Engineer: What is the target, and what are we starting from?

Analyst: The target is UbiJ, the ubiquinone biosynthesis accessory factor from Pseudomonadota, and the chain shown may be only one domain of it. The starting binder is a nanobody of 117 residues. Both are numbered sequentially along the chain shown, so the nanobody numbers follow no antibody scheme.

Target sequence: MKTNPQPSRAVALMEITARAVLASREGVVGFADRVADIYLTTVPVDQQRVKFRPMVGDIQQISAAQKANRQTVDRLIKGEVLSFPIDLEDAWVLALPEPHQADALRMLSGRLGLLPAKARSPREAMESVADATRAYADFIARMAPIMADGVIDSRDQPYLKPALTELADLQAALASLQAQLTAALPGEGGKVIPMRGAA
Starting nanobody sequence: QVQLAESGGGLVQPGGSLRLSCSASGGFSNFWRVGWYRQAPGKQRELVASIVSILGDTTNYADSVKGRFTISRDNVEKRVYLEMNNLKPEDTAVYYCNARDFDGNYWGQGTQVTVSS

Modelled complex:
Amino acid sequence: MKTNPQPSRAVALMEITARAVLASREGVVGFADRVADIYLTTVPVDQQRVKFRPMVGDIQQISAAQKANRQTVDRLIKGEVLSFPIDLEDAWVLALPEPHQADALRMLSGRLGLLPAKARSPREAMESVADATRAYADFIARMAPIMADGVIDSRDQPYLKPALTELADLQAALASLQAQLTAALPGEGGKVIPMRGAA
Amino acid sequence: QVQLAESGGGLVQPGGSLRLSCSASGGFSNFWRVGWYRQAPGKQRELVASIVSILGDTTNYADSVKGRFTISRDNVEKRVYLEMNNLKPEDTAVYYCNARDFDGNYWGQGTQVTVSS
């Protein structure tokens, strides 16, 4: 297996972001508005180090804030700032439209040796087992044509995206079951952190 | 394509209450931001209240309405509400529903709220 150099965490995230912005109707304007709103509402005010302007007040004040926030986001995408602020990463990723948000989560998790999974609402244990069983069966069905030649390669291209979709469903089902088992442990509960996709 | 419709405006005495409602033809599940704006005669349109719905629902309010107005969203009824309590003559305005999805920014036609003795 060949080892390829990987771009840095920030460069990889900005590459995904650039593709998302190019594919969207509102471009960087819509993305910047979402980043700023999430950051300003989720990071405590006394810990906010990124100077986004709140988009409040009259239309002139909102327009001026949007312009300033857009410039801040655009400079980050272009790499014109020395470093990407770590406290901005959550808002940045959550502001991405699908499928780019899923791509970013996969990239970021993979760099740490983790697999992404979407959190689900709490479920009864038997429903979670049934969901995982169904998701596994669906995944295996999608893998069948890929496995026919014994390798996973570009000849499998028409089957790869359906298989990845079912794999994501299986990962989400297993994450839900893991959360239930962990919550049942005495004393120390671990939790799967909820992630929101574009719905 | 997206159509927003406001209702619930009217005439009310100072100290009174009104509840504005906004409906969207496909509901609000695809909107990351919904809000209410108002425009008084001779003034620019201003933000009154908003809900950002990307990481749960987070509400924001203009300082002039904090503690008196409440924005909420009901996904089953497919409506966004603005409950306005302890109304003052300064609250007299046309109130507009606003919603943003990842593709656009949409406005309703507005509903008149008049607060007078």

Engineer: How does the nanobody sit, and where does that picture come from?

Analyst: Structures and binding outcomes alike are computed, from a model's judgement of predicted interfaces, and nothing here is measured. In the model, the nanobody lies across target helices and the loops beside them. In CDR1, binder Trp32 rests on target Arg34 and Asp37, and binder Arg33 forms a salt bridge with Asp37. In CDR2, Ile54 covers target Ile38 and Leu94, Leu55 also meets Leu94, and Thr58 sits on target Thr41. In CDR3, Arg100 forms salt bridges with target Glu26 and Asp33, while Phe102 lies against Arg34 and Pro97. The framework helps too: Gln44, Arg45, Glu46 and Leu47 line target residues 56 to 60, with backbone hydrogen bonds from Arg45 to Ile59 and from Leu47 to Gly57.

Engineer: Take I54L/D103E as the first candidate. Ile54 covers target Ile38 and Leu94, and Asp103, in CDR3, only grazes target Arg25 and Glu26. Is predicted binding increased, decreased or unchanged?

Analyst: Decreased, and by a large margin in the prediction, so the baseline stays as it is. The model finds no binding arrangement it trusts, so there are no new contacts to read. Both substitutions are conservative, one keeping a greasy side chain and the other a negative charge. The contacts don't explain the size of the drop or say which change matters.

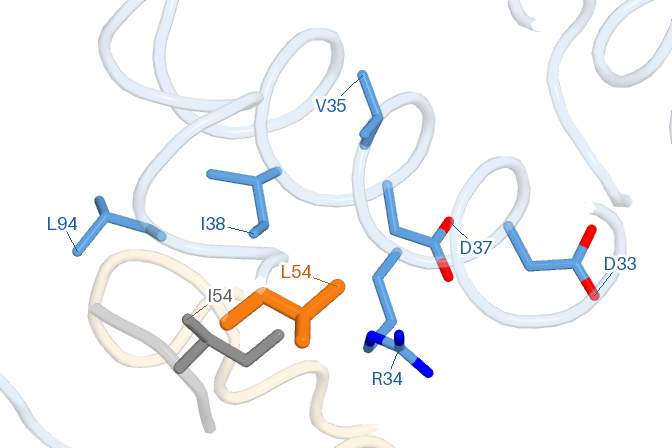
I54L laid onto the baseline's pose, with the old side chain in gray, the new one in orange, and target Asp33, Arg34, Val35, Asp37, Ile38 and Leu94 in blue. Each close-up shows one of several predicted models, with close polar atoms joined by dashes; only those that persist from model to model count as bonds in the text.

Engineer: Now D103R alone. Asp103 has the same light contact with target Arg25 and Glu26. Hypothetically, does this make the binder better or worse at binding the target?

Analyst: Much worse, according to the prediction, and the baseline is kept. No trustworthy pose emerges. A likely reason is charge: the substitution swaps a negative side chain for a positive one close to target Arg25, where like charges would repel.

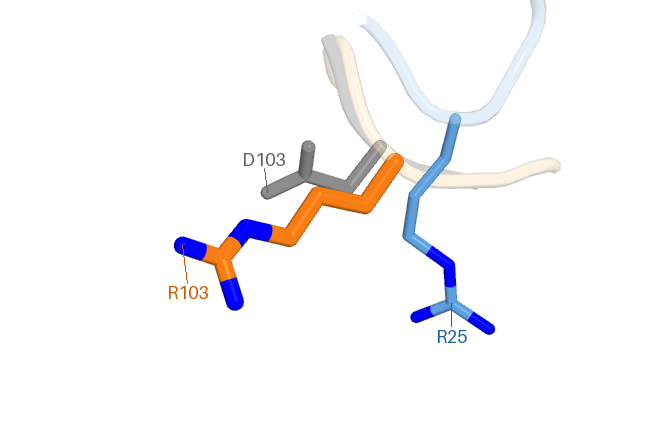
D103R laid onto the baseline's pose, with target Arg25.

Engineer: What about D101K, also in CDR3? Asp101 has no steady contact with the target. If it becomes lysine, does binding suffer?

Analyst: Yes, binding is predicted to suffer badly, and the baseline doesn't change. The model again settles on no reliable pose. Since Asp101 touches nothing on the target, the contacts don't account for this. An effect within the binder's own loop is possible, but the model doesn't show one.

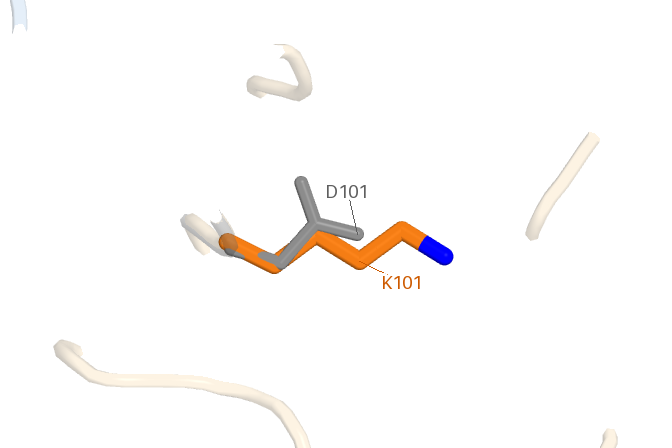
D101K laid onto the baseline's pose, with no target residue close enough to be drawn.

Engineer: Next, N30H/L55F. Asn30 in CDR1 has no steady target contact, and Leu55 in CDR2 sits on target Leu94. How would you classify the effect on binding?

Analyst: As a decrease, again a large one by prediction, so the baseline holds its place. There is no dependable pose to inspect. Phenylalanine is bulkier than leucine and may fit poorly beside Leu94, but N30H comes with it, so the blame can't be assigned.

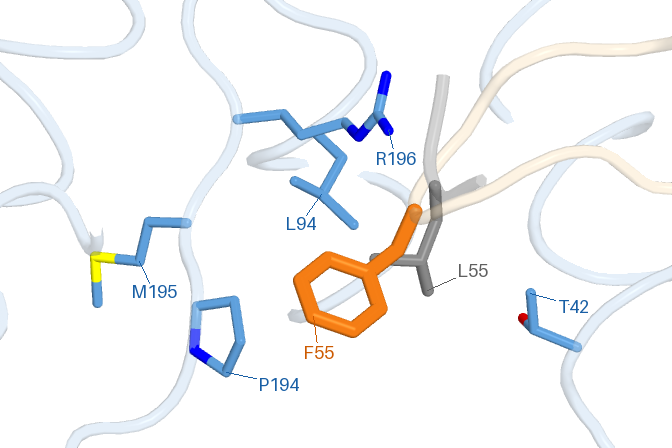
L55F laid onto the baseline's pose, with target Thr42, Leu94, Pro194, Met195 and Arg196.

Engineer: The next candidate is V52I/I54L, both in CDR2. Val52 lightly touches target Asp37, and Ile54 covers Ile38 and Leu94. Is the binder better or worse for it?

Analyst: Far worse, in the model's estimate, and the baseline carries on unchanged. Once more the pose can't be trusted. All the side chains involved are greasy, so polarity offers no explanation. I54L has now appeared in two losing pairs, which raises suspicion about it without isolating it.

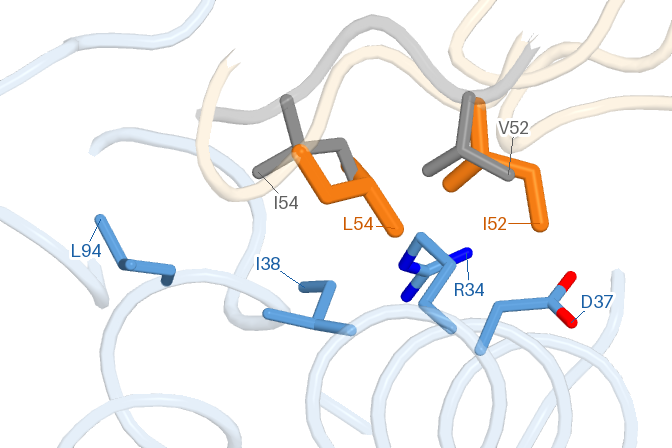
V52I and I54L laid onto the baseline's pose, with target Arg34, Asp37, Ile38 and Leu94.

Engineer: Consider W32D/G56D. Trp32 rests on target Arg34 and Asp37, and Gly56 in CDR2 just reaches target Arg196. Would binding suffer?

Analyst: Yes, severely, if the prediction holds, and the baseline remains. The model gives no firm pose. W32D removes a broad aromatic surface and puts a negative charge near target Asp37, which plausibly hurts. G56D changes at the same time, so this pair can't separate the two.

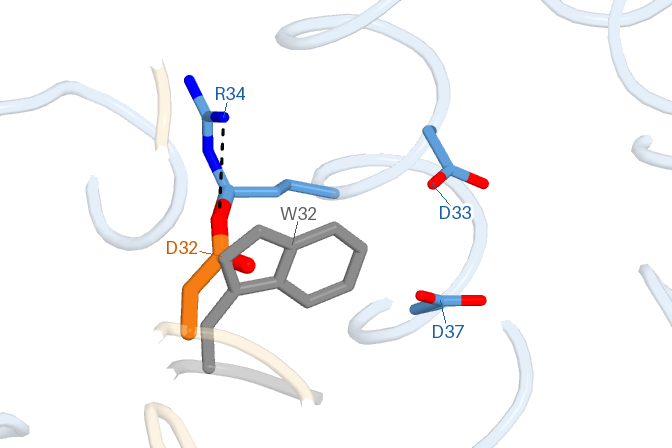
W32D, with target Asp33, Arg34 and Asp37.

Engineer: Now a single substitution at the edge of CDR2, T58N. Thr58 sits on target Thr41. Does predicted binding go up, go down or stay level?

Analyst: It increases, by a clear step in the prediction, and T58N becomes the baseline. Asn58 still sits on Thr41, the same contact as before. Asparagine is a polar side chain beside a polar threonine, which is compatible, but the contact list doesn't show where the gain comes from.

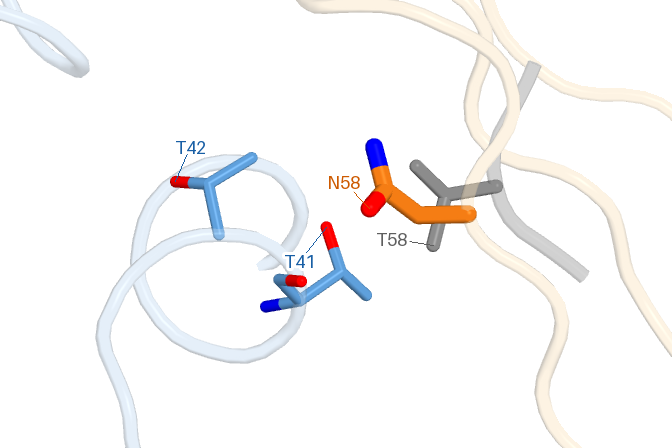
T58N, with target Thr41 and Thr42.

Engineer: From that baseline, take L55V/N58K. Leu55 now touches target Thr42 as well as Leu94, and Asn58 sits on Thr41. Better or worse?

Analyst: Much worse, as predicted, so the baseline keeps Leu55 and Asn58. This time there is a pose to read. Lys58 reaches both Thr41 and Thr42, while Val55 has only a faint touch on Leu94. The smaller valine probably covers less of the target, though that seems a modest loss for so large a drop, and the two changes arrive together.

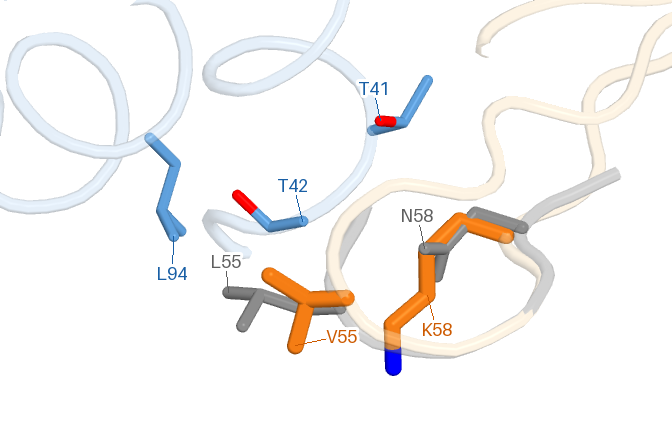
L55V and N58K, with target Thr41, Thr42 and Leu94.

Engineer: Then R33K/N58I. Arg33 holds the salt bridge with target Asp37, and Asn58 sits on Thr41. If both change, does binding suffer?

Analyst: No, binding is predicted to improve clearly, and this pair becomes the baseline. Lys33 keeps the salt bridge with Asp37 and also packs against it, while Ile58 stays on Thr41. Lysine preserves the positive charge that Asp37 seems to favor. How much each substitution contributes isn't known.

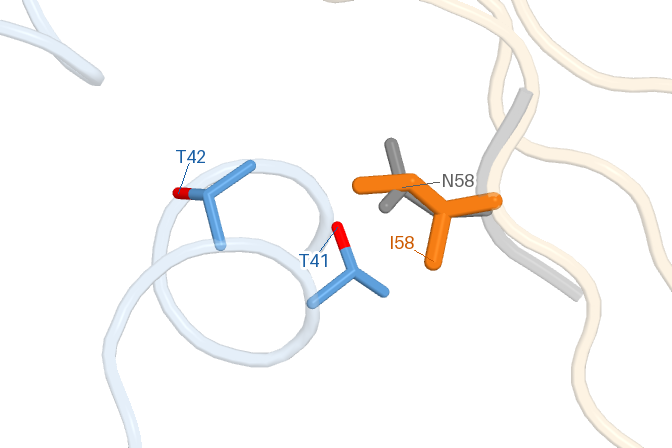
N58I, with target Thr41 and Thr42.

Engineer: With Lys33 in place, L55V comes back, now as L55V/I58K. Leu55 touches target Thr42, Leu94 and Ile193, and Ile58 sits on Thr41. What is the effect on binding?

Analyst: An increase, again a clear one in the prediction, and the baseline now carries Lys33, Val55 and Lys58. Val55 keeps only Thr42, Lys58 stays on Thr41, and the unchanged Val52 gains contact with Thr41. The useful comparison is with the earlier L55V/N58K candidate, which differs from this one only in having Arg33. Valine at 55 and lysine at 58 therefore fare very differently depending on residue 33, and here lysine is the favored partner. The contacts don't show why.

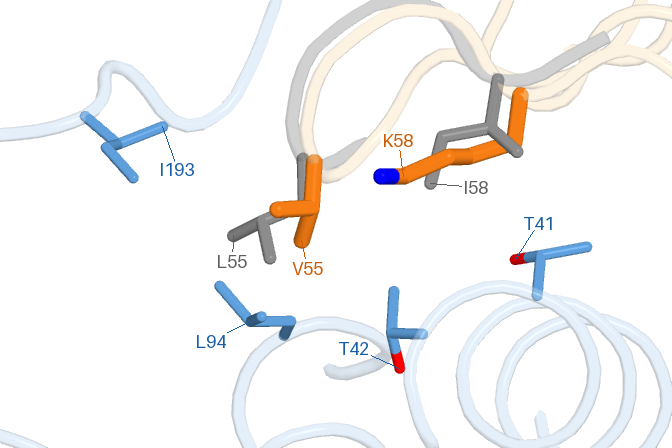
L55V and I58K, with target Thr41, Thr42, Leu94 and Ile193.

Engineer: Next is W32P/G104N. Trp32 still rests on target Arg34 and Asp37, and Gly104 in CDR3 grazes Glu26. Does this help or harm the binder?

Analyst: It harms it greatly, on the model's reckoning, and the baseline is retained. No pose is reliable enough to describe. Proline has no aromatic ring to replace the tryptophan surface on Arg34 and Asp37, a likely factor, although G104N may contribute.

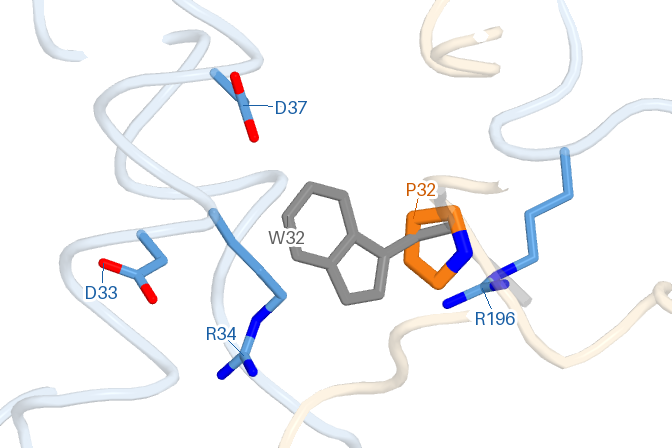
W32P laid onto the baseline's pose, with target Asp33, Arg34, Asp37 and Arg196.

Engineer: Try K58S on its own. Lys58 sits on target Thr41. Does losing that long, charged side chain make binding suffer?

Analyst: No, predicted binding holds about steady. With no gain, the baseline keeps Lys58. Ser58 still touches Thr41, Trp32 picks up contact with Asp33, and Ile54 loses Leu94. It seems that a small polar side chain can serve next to Thr41, so a positive charge isn't essential at this position.

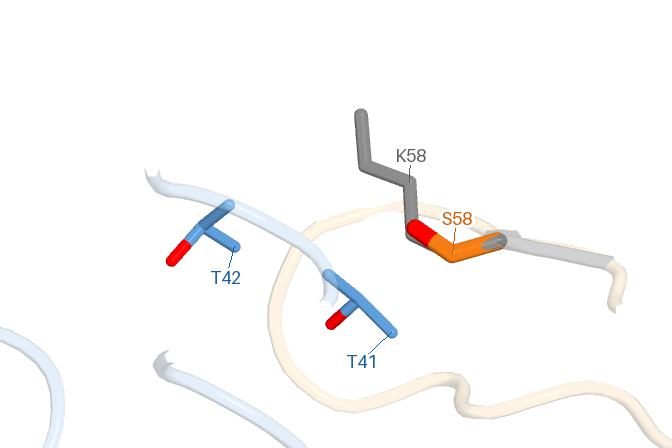
K58S, with target Thr41 and Thr42.

Engineer: Now V52E. Val52 lies against target Asp37 and Thr41 in the baseline. Increased, decreased or unchanged?

Analyst: Decreased, with a large predicted loss, and Val52 stays in the baseline. The model offers no pose it can stand behind. Glutamate brings a negative charge close to the negative Asp37, so repulsion is a reasonable explanation.

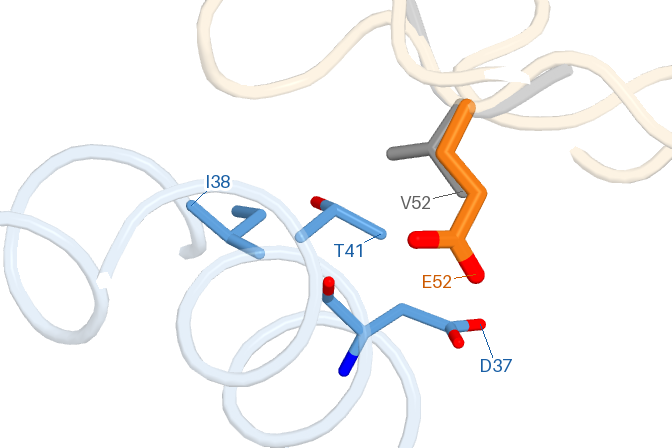
V52E laid onto the baseline's pose, with target Asp37, Ile38 and Thr41.

Engineer: And V52L at the same position, where valine meets Asp37 and Thr41? Is that better or worse?

Analyst: Neither, to judge by the prediction: binding comes out about the same, and the baseline keeps valine. Leu52 holds Asp37 and Thr41 and adds Ile38. Elsewhere Trp32 gains Asp33 and Val55 gains Ile38. The larger greasy side chain evidently fits in the model, but the extra contacts bring no predicted advantage.

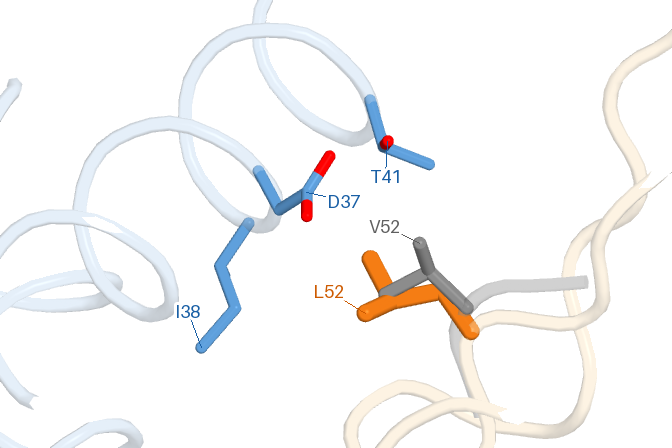
V52L, with target Asp37, Ile38 and Thr41.

Engineer: Consider D103E/G104P in CDR3. Asp103 lightly touches target Arg25 and Glu26, and Gly104 grazes Glu26. Would binding suffer?

Analyst: Yes, a plain loss is predicted, and the baseline stands. Glu103 does form a salt bridge with Arg25, but Pro104 has no steady contact, and Arg100 loses its salt bridge with Glu26. That lost bridge may outweigh the new one. Which substitution causes it is unclear.

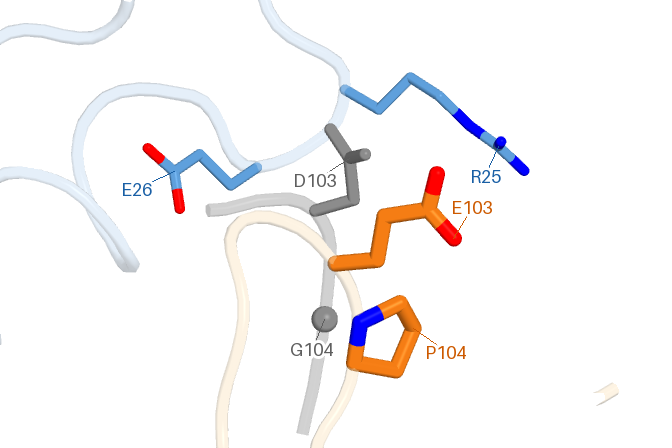
D103E and G104P, with target Arg25 and Glu26.

Engineer: So which design ends up best overall?

Analyst: The baseline that came from L55V/I58K. Relative to the starting nanobody it carries R33K, L55V and T58K, and its predicted binding is far better. The model is confident in this interface, though whether the design really binds is unknown.

Final nanobody sequence: QVQLAESGGGLVQPGGSLRLSCSASGGFSNFWKVGWYRQAPGKQRELVASIVSIVGDKTNYADSVKGRFTISRDNVEKRVYLEMNNLKPEDTAVYYCNARDFDGNYWGQGTQVTVSS

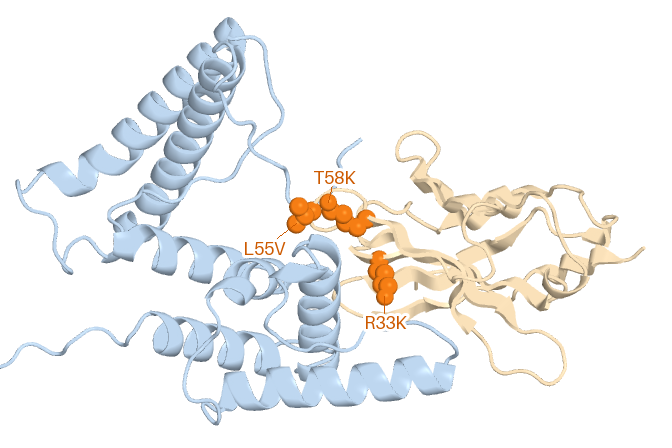
The whole final complex, with the target in pale blue, the binder in pale orange, and the side chains that differ from the start as orange spheres.

Engineer: What does this target want from a binder, then?

Analyst: The predictions favor a positive side chain at binder position 33, facing target Asp37. Lysine is the better choice when valine is at 55 and lysine at 58. Position 32 appears to want its aromatic tryptophan over Arg34 and Asp37; aspartate and proline both lose there, though each comes with a second change.

In CDR2, position 52 suits a greasy side chain. Valine and leucine do equally well, glutamate near Asp37 is one to avoid, and isoleucine has been tried only in a losing pair. Isoleucine at 54, over Ile38 and Leu94, is best left alone, since leucine loses in both pairs that include it. Position 55 accepts valine when Lys33 is present, while phenylalanine is doubtful. Position 58, on Thr41, is forgiving: asparagine improves on threonine, and serine matches lysine in the final design.

In CDR3, Arg100 bridges the acidic Glu26 and Asp33, and Phe102 covers Arg34, Leu96 and Pro97. Neither has been varied, so keeping them rests on their contacts alone. Aspartate is the safer choice at 101 and 103, because a positive replacement at either one costs dearly in the predictions. Glutamate at 103 has lost only in company, so its own effect remains open. The framework contacts along target residues 56 to 60 persist from start to finish and are also untested, which makes them a sensible part to preserve.